The target was a Sel1 repeat protein from Providencia.

Target sequence: MTSLFKKLQRFLGVTSPDLLPLNELMLNAKSGDAQAQYQIATLYDVGEGVEEDEAKAIEWYLKAATQGHSQAQYMMGMMCETSEHLSIESHRALEWFLKSAAQGNSDALGHLEAIGYSNKK

Starting binder sequence: MSEEELEKLRELLRKLSDDQLFPVFGLVLKQMRRRKFSKEDAEIVKRGAVIFVFSGPSEEEKDELIEDFLEAFKRFMEFVEEEEAKES

This is the structural model for those sequences.
């Protein structure tokens, strides 16, 4: 068994790390904490501690993104390009990537370079 | 999946940040679930994705997460190849 397996068992078996009490994370998210909103969104995105729900993931990503959370803005751009729940919003992906890139988010900067946006054609 | 393809993917994943790795693991996880592939391998991928968001692994831990992902992904690609062979 690898050290990672031990870490996974510890992660799952620890009863009170700051991240295991989902109710505390949700309270912070509801009170407006953008990092907590982003983290709640990732849990819905992959179905950890809650049932997977991409629509709820998008709602929480959006809350964090509208507060300026740069990684949530990047994720909103990705969702606009790929999610069936936002398929008619694909043209707004660029708006989200630009907001994220304006904050120096390297993922968003890399994506904009890959599609050729930074050099107006 | 060939050893050469596996090594190329490993090197690509090692260059990604934790924030880039989360959506990659999540995408593969969703494909595994859509095809009803192994729950055990899906769980490995899901737990790796969560670690990138919540724990901030060391470089050594990140390498271990990537290796576990690649083993699960290799099994998944074999499963996909078998399904596609039925459609030929």
């Amino acid at each position: 068994m690898t050290s990672l397996f031990k870490k996974l068992q510890r992660f799952l078996g620890v009863t009170s790390p700051d991240l295991l009490p989902l109710n505390e994370l949700m309270l912070n998210a509801k009170s407006g904490d953008a990092q907590a909103q982003y983290q709640i969104a990732t849990l819905y995105d992959v179905g950890e501690g809650v049932e997977e729900d991409e629509a709820k993931a998008i709602e929480w990503y959006l809350k964090a993104a509208t507060q300026g959370h740069s990684q949530a803005q990047y994720m909103m751009g990705m969702m606009c390009e790929t999610s069936e729940h936002l398929s008619i919003e694909s043209h707004r992906a660029l708006e989200w990537f630009l907001k994220s890139a304006a904050q120096g988010n390297s993922d968003a900067l890399g994506h904009l370079e890959a599609i050729g946006y930074s050099n107006k054609k | 999946m060939s050893e050469e393809e596996l090594e190329k993917l490993r090197e690509l994943l090692r260059k990604l940040s934790d924030d880039q790795l989360f959506p990659v693991f999540g995408l593969v996880l969703k494909q595994m679930r859509r095809r009803k592939f192994s729950k055990e391998d899906a769980e490995i991928v899901k737990r790796g994705a969560v670690i990138f968001v919540f724990s901030g692994p060391s470089e050594e831990e990140k390498d271990e997460l990537i290796e576990d992902f690649l083993e699960a992904f290799k099994r998944f690609m074999e499963f996909v190849e078998e399904e596609e062979a039925k459609e030929s």

All structures and binding effects described here were predicted by computation, and none was measured in an experiment.

The first mutant, K30I/L65D, was predicted to bind worse than the starting design, which served as the reference. It exchanged a lysine in the binder's second helix for a hydrophobic residue and a leucine in the fourth helix for an acid. Neither design could be placed reliably on the target, so no contacts were available to explain the difference.

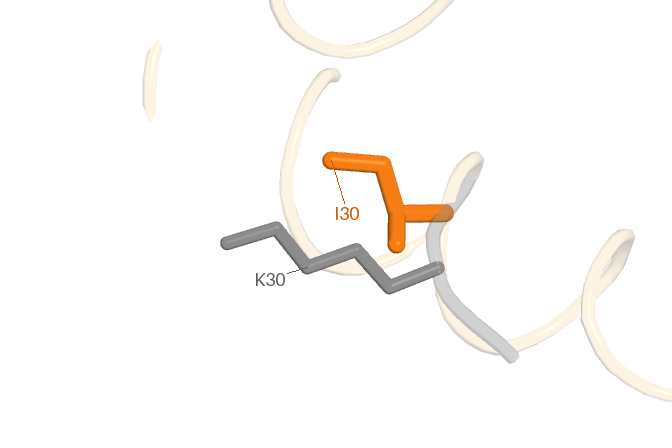
K30I is shown with the old binder laid onto the new pose and no target residue near enough to draw; in the close-ups, old side chains are gray, new ones orange and target residues blue. These views use one predicted model apiece and draw its polar contacts as dashes; a bond that most other predictions lack is treated as absent in the text.

For D41L/S55Y, both in the third helix, the predicted effect was positive. The binder now took a defined position, with Y55 lying against the target's F11 and L20, while L41 made no consistent contact. An aromatic ring can cover such nonpolar side chains better than serine, but the two replacements came together and neither could be credited alone. This mutant became the reference.

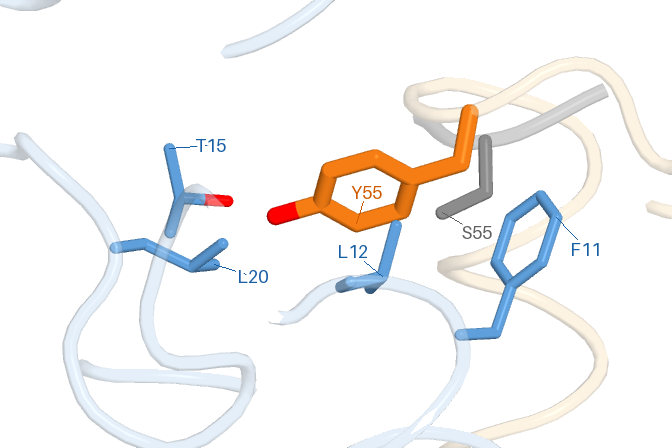
S55Y is shown with target residues F11, L12, T15 and L20.

R33Q/I51L was predicted to be damaging. In the reference, R33 of the second helix formed a salt bridge with the target's E52 and a hydrogen bond to the backbone of its V46, whereas I51 had no stable partner. The mutant's placement was uncertain. Glutamine is shorter than arginine and uncharged, so loss of the salt bridge was a plausible cause, although I51L may have contributed.

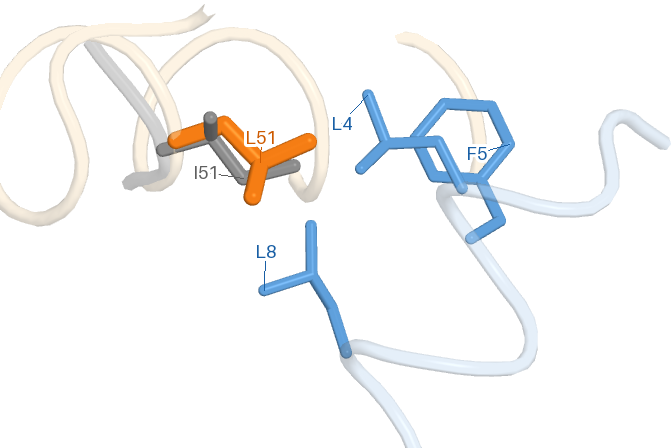
I51L is shown with target residues L4, F5 and L8.

P23I/E43V was predicted to bind much worse. P23, in the second helix, had rested on the target's M75, and E43, in the third, had sat near the like-charged E48 of the target. Keeping one position nonpolar and removing a repulsion at the other might have seemed harmless, yet the binder no longer had a dependable binding mode. The old contacts did not explain this.

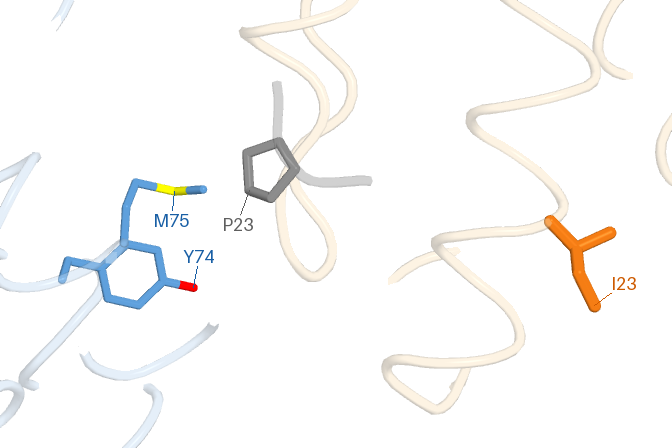
P23I is shown with target residues Y74 and M75, with the mutant laid onto the earlier design's pose.

With I44F/R47D, the predicted effect was strongly negative. In the third helix, I44 had touched the target's L4, and R47 had lain along the target's E48 in a salt bridge. No reliable complex emerged for the mutant. Reversing the charge at position 47 would set one acid beside another, a likely reason for the decline, though the phenylalanine was not tested separately.

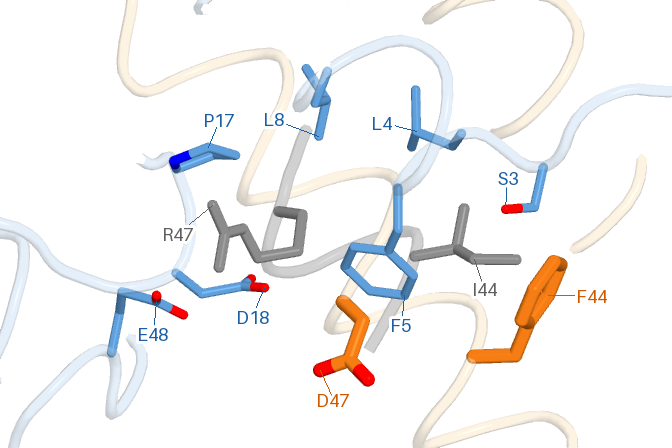
R47D and I44F are shown with target residues including L4, F5, L8 and E48, with the mutant laid onto the earlier design's pose.

P23M/I44V was predicted to be tolerated, with no clear change. M23 kept the contact with the target's M75 and extended to M78, while the smaller V44 still reached its L4. Nearby, the binder's D19 traded a backbone hydrogen bond to the target's Q71 for a hydrogen bond to Y38. Both positions apparently accepted other hydrophobic side chains, but the reference was retained.

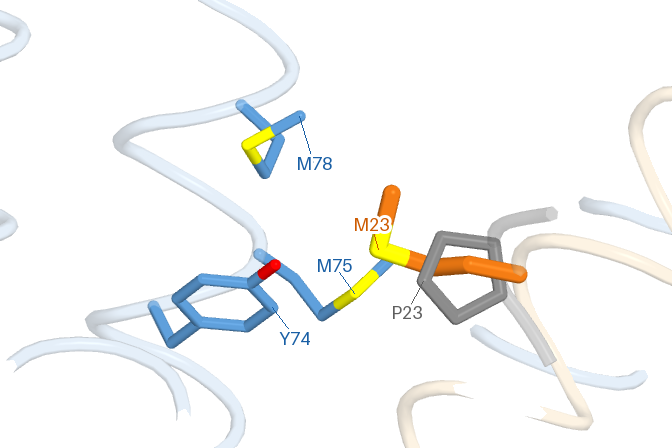
P23M is shown with target residues Y74, M75 and M78.

The mutant L29N/L65V was predicted to bind worse. L29, in the second helix, had covered the target's V46, while L65 had made no persistent contact. The mutant's position on the target was unresolved. Asparagine is a poor partner for a valine and is less favorable in helices than leucine, which may explain the result, although the valine at 65 could also have unsettled its own helix.

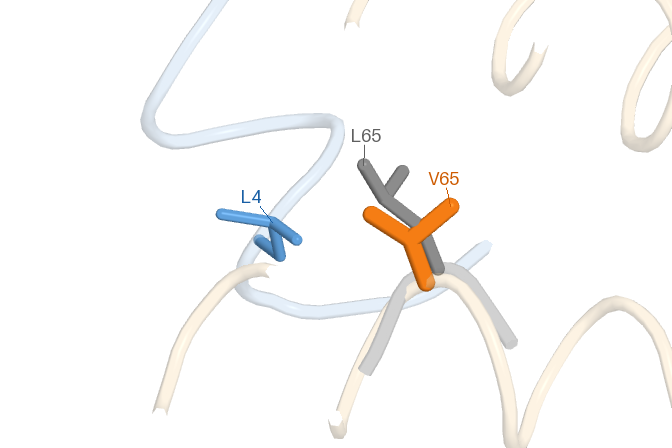
L65V is shown with target residue L4.

On its own, K30L was predicted to be severely damaging. The lysine had formed a salt bridge with the target's D45, and with leucine in its place the complex was no longer well defined. Since nothing else changed, the effect belonged to position 30. The likely lesson was that this acidic part of the target called for a positive charge, which a hydrocarbon side chain could not supply.

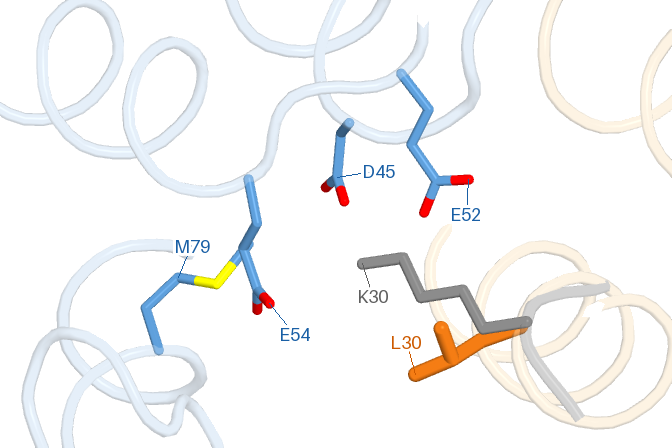
K30L is shown with target residues D45, E52, E54 and M79, with the mutant laid onto the earlier design's pose.

F54Y was predicted to bind far worse. The binder's F54, in the third helix, had nestled among the target's L25, Q39 and L43, and the tyrosine version had no trustworthy placement. The two residues differ only by a hydroxyl group. That suggested a snug, largely nonpolar site with neither room for an extra atom nor a suitable hydrogen-bonding partner for it.

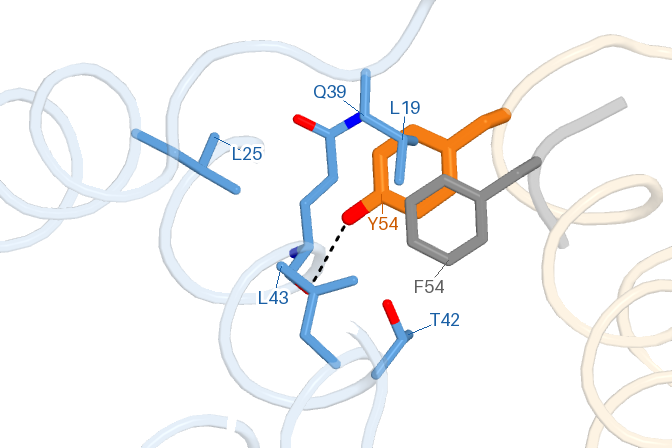
F54Y is shown with target residues L19, L25, Q39, T42 and L43.

The predicted effect of R33M/G48Q was strongly negative, and the binding mode became uncertain. Methionine retains much of arginine's length but can reproduce neither its salt bridge to the target's E52 nor its hydrogen bond to the V46 backbone. The binder's G48, in the third helix, had no regular contact. Together with R33Q/I51L, this pointed toward a need for arginine's charged tip, though both mutants carried a second replacement.

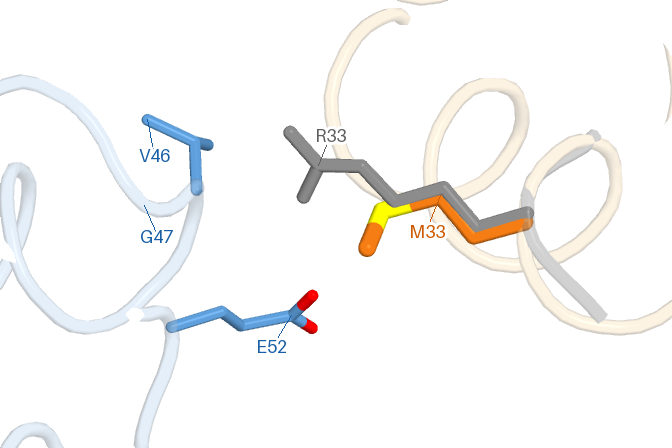
R33M is shown with target residues V46, G47 and E52.

Y55N was predicted to bind about as well as the reference. The tyrosine's contacts with the target's F11 and L20 gave way to one between asparagine and the target's D18, and the binder shifted. Its I44 now met the target's F11 and its F54 met L19, while its P23 left M75. The ring at 55 therefore seemed dispensable, perhaps because other contacts compensated. The reference kept Y55.

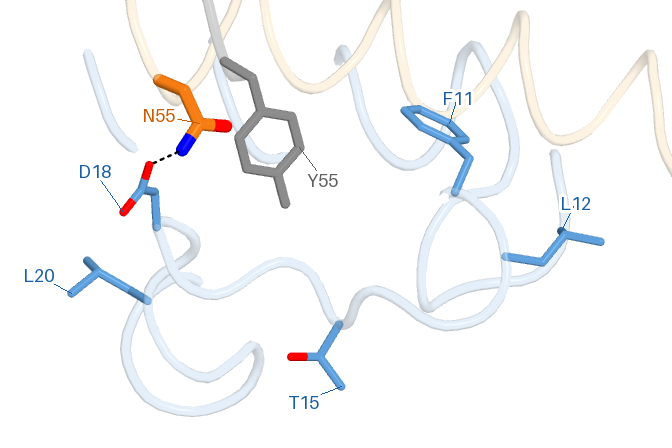
Y55N is shown with target residues F11, L12, T15, D18 and L20.

R33Y/F54W was predicted to be damaging, and the mutant could not be positioned with any certainty. Tyrosine removed the charge that had paired with the target's E52, and tryptophan brought a larger ring to the site formed by the target's L25, Q39 and L43. Either could have been responsible, since the earlier mutants at both positions had also fared poorly.

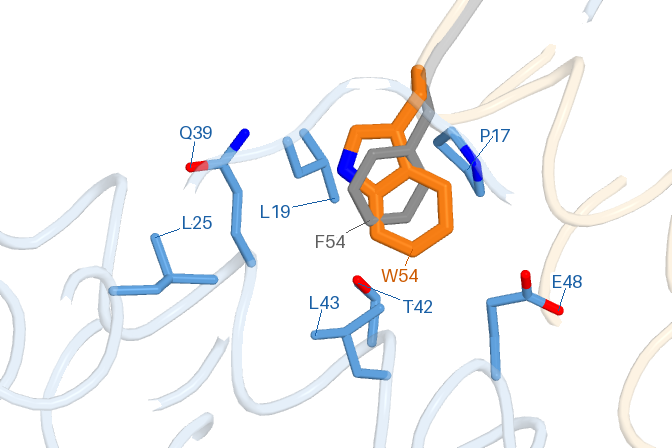
F54W is shown with target residues including L25, Q39, T42 and L43.

For E43D/I44Y, the predicted effect was roughly neutral. The shorter D43 no longer sat close to the target's E48, and Y44 touched the target's L8 as well as L4. Neither change in contacts was enough to displace the reference. Position 44 could evidently hold an aromatic ring, which made R47D the stronger suspect in the earlier I44F/R47D mutant.

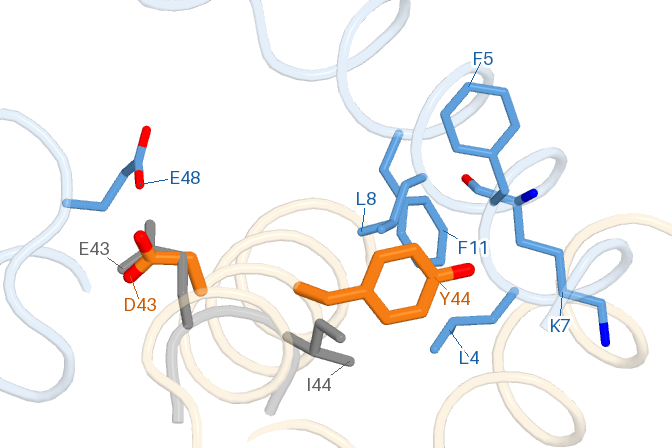
I44Y and E43D are shown with target residues L4, F5, K7, L8, F11 and E48.

D19Q/P23W, both in the second helix, was predicted to bind much better. D19 had contacted the target's Q71, including through a backbone hydrogen bond; Q19 lacked that bond but lay against Q71, Y74 and M75. Where proline had reached only the target's M75, W23 spread across M75, M78 and T82. The binder's Y55 also gained a hydrogen bond to the backbone of the target's L19. Flexible methionines fit well around a broad aromatic ring, so fuller coverage of this surface probably helped, though the share of each replacement was unknown. This mutant became the reference.

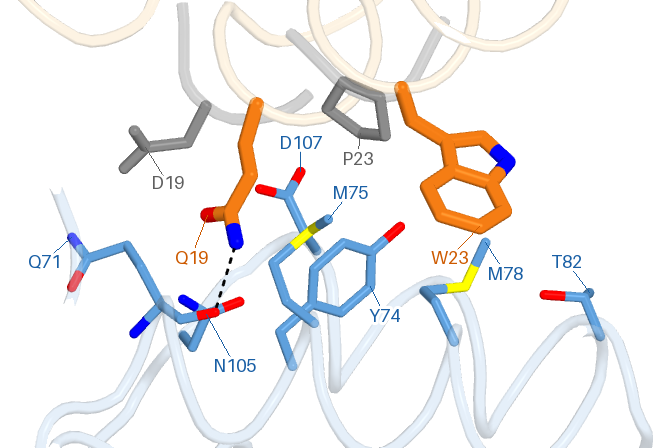
D19Q and P23W are shown with target residues including Q71, Y74, M75, M78 and T82.

V53A/E64K was predicted to be highly damaging. V53, in the third helix, had leaned on the target's T42, a contact alanine did not maintain. Position 64, in the fourth helix, had no lasting contact with either charge. The binder shifted, with its K46 no longer lying against the target's E48 and its F54 leaving the target's L20 and L25. The valine may have braced its neighbors, although an indirect effect of the charge reversal remained possible.

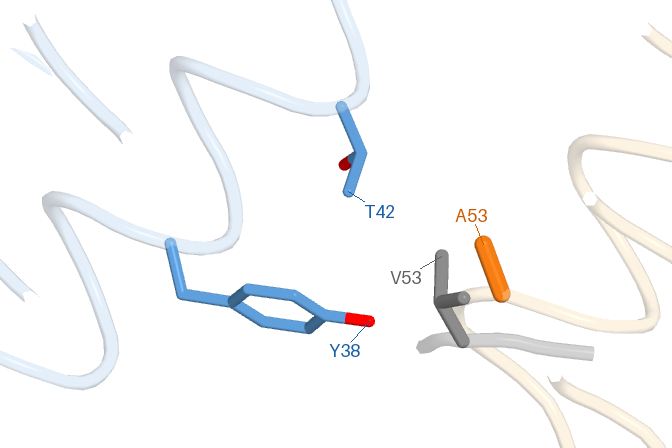
V53A is shown with target residues Y38 and T42.

G26V/V50A had a large negative predicted effect. G26, in the second helix, had only grazed the target's V46, while V50, in the third, had rested against the target's E48. The mutant had no settled placement. Trimming V50 may have left a gap, or a valine, which branches close to the backbone, may have fitted awkwardly at 26. The two possibilities could not be separated.

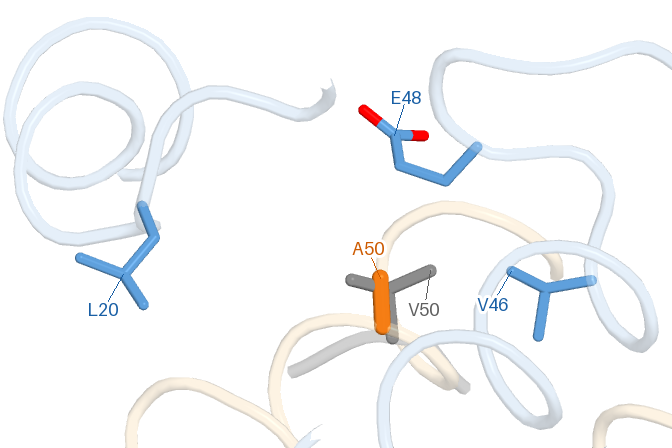
V50A is shown with target residues L20, V46 and E48.

The single replacement G26R was predicted to be advantageous. Where glycine had offered almost nothing, arginine ran along the target's D45, V46 and M79 and formed salt bridges with its D45 and E54. The binder's K30, a helical turn away, gained salt bridges to the target's E52 and E54 and a hydrogen bond to the D45 backbone, while the binder's F22 lost contact with D45. A long, flexible stem with a positive tip appeared well matched to this acidic patch. G26R was carried forward into the reference.

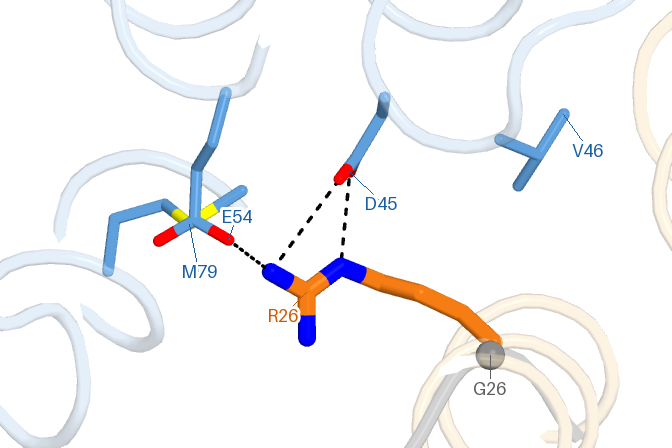
G26R is shown with target residues D45, V46, E54 and M79.

K46H was predicted to bind worse. The lysine, in the third helix, had touched the target's V46 and E48, making a salt bridge to E48 and a hydrogen bond to the G47 backbone. Histidine still touched both residues and hydrogen-bonded to E48, but lost the salt bridge and the backbone bond, and contacts elsewhere rearranged. A shorter, mostly neutral side chain seemed an incomplete substitute for lysine beside this acidic loop.

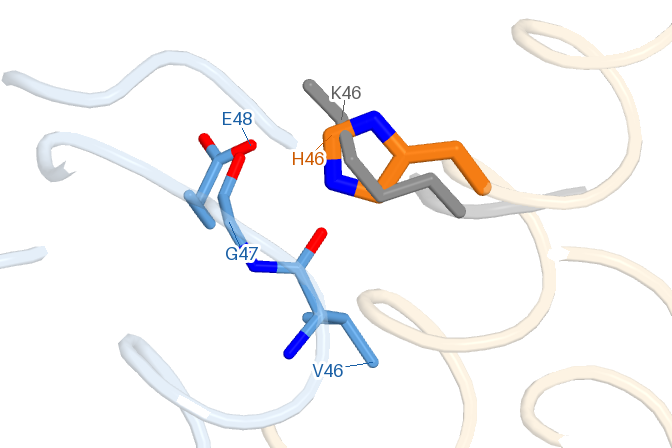
K46H is shown with target residues V46, G47 and E48.

For R26Y/R47K, the predicted effect was strongly negative. Y26 stayed against the target's D45 and M79 but lost the V46 contact and the salt bridges to D45 and E54. The binder's K30 also lost its bonds to D45 and E52. At position 47, arginine had by now touched only the target's L12, and lysine added contact with L8 and a salt bridge to E48. Those gains suggested that the harm came mainly from disrupting the charged network around position 26, although neither replacement was tested alone.

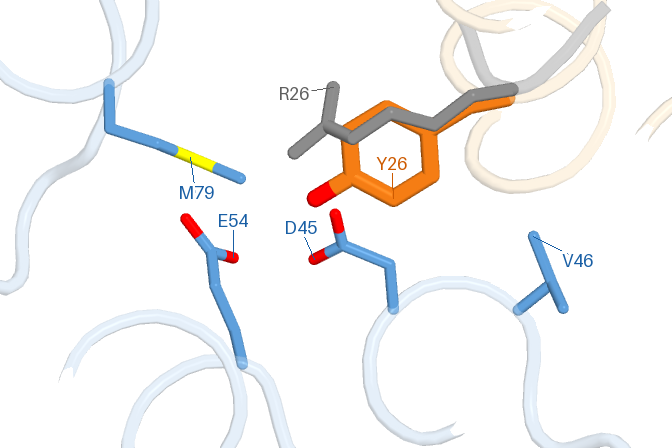
R26Y is shown with target residues D45, V46, E54 and M79.

The best design overall was the reference carrying D19Q/P23W/G26R/D41L/S55Y. It was predicted to bind far better than the starting design, and its modelled interface was well defined.

Final binder sequence: MSEEELEKLRELLRKLSDQQLFWVFRLVLKQMRRRKFSKELAEIVKRGAVIFVFYGPSEEEKDELIEDFLEAFKRFMEFVEEEEAKES

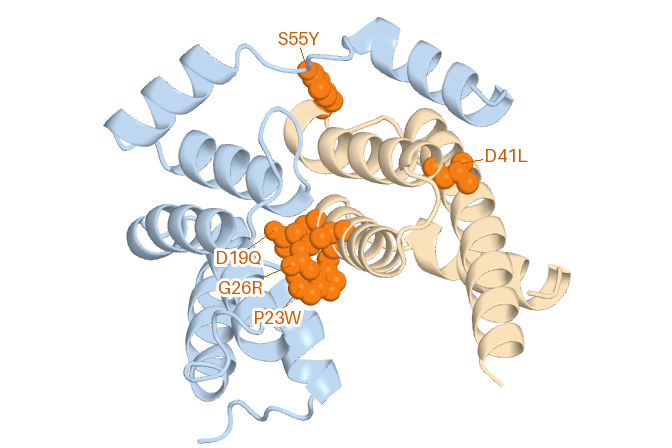
The whole final complex is shown with the target in pale blue, the binder in pale orange and the side chains that differ from the start as orange spheres.

For this target, the predictions favored a binder whose second and third helices presented positive charges to the acidic patch of D45, E48, E52 and E54. The binder's R26, K30 and K46 had the most direct support, from single replacements, while the case for R33 rested on double mutants. Long basic side chains suited these positions, and every mutant that removed one of these charges was predicted to bind worse.

The predictions also favored close nonpolar contact on either side of that patch. On one side, the binder's W23, accompanied by Q19, covered the target's surface around Y74, M75, M78 and T82. On the other, the binder's F54 fitted among the target's L25, Q39 and L43, where even an added hydroxyl was disfavored. The binder's L29, V50 and V53 appeared worth keeping as hydrophobic supports, though each was changed only alongside another residue. Positions 44 and 55, facing the target's N-terminal region, were more permissive. The changes to avoid, by these predictions, were neutral residues in place of the key basic ones, an acid at 47, a larger or more polar ring at 54, and probably smaller or polar residues at the hydrophobic supports.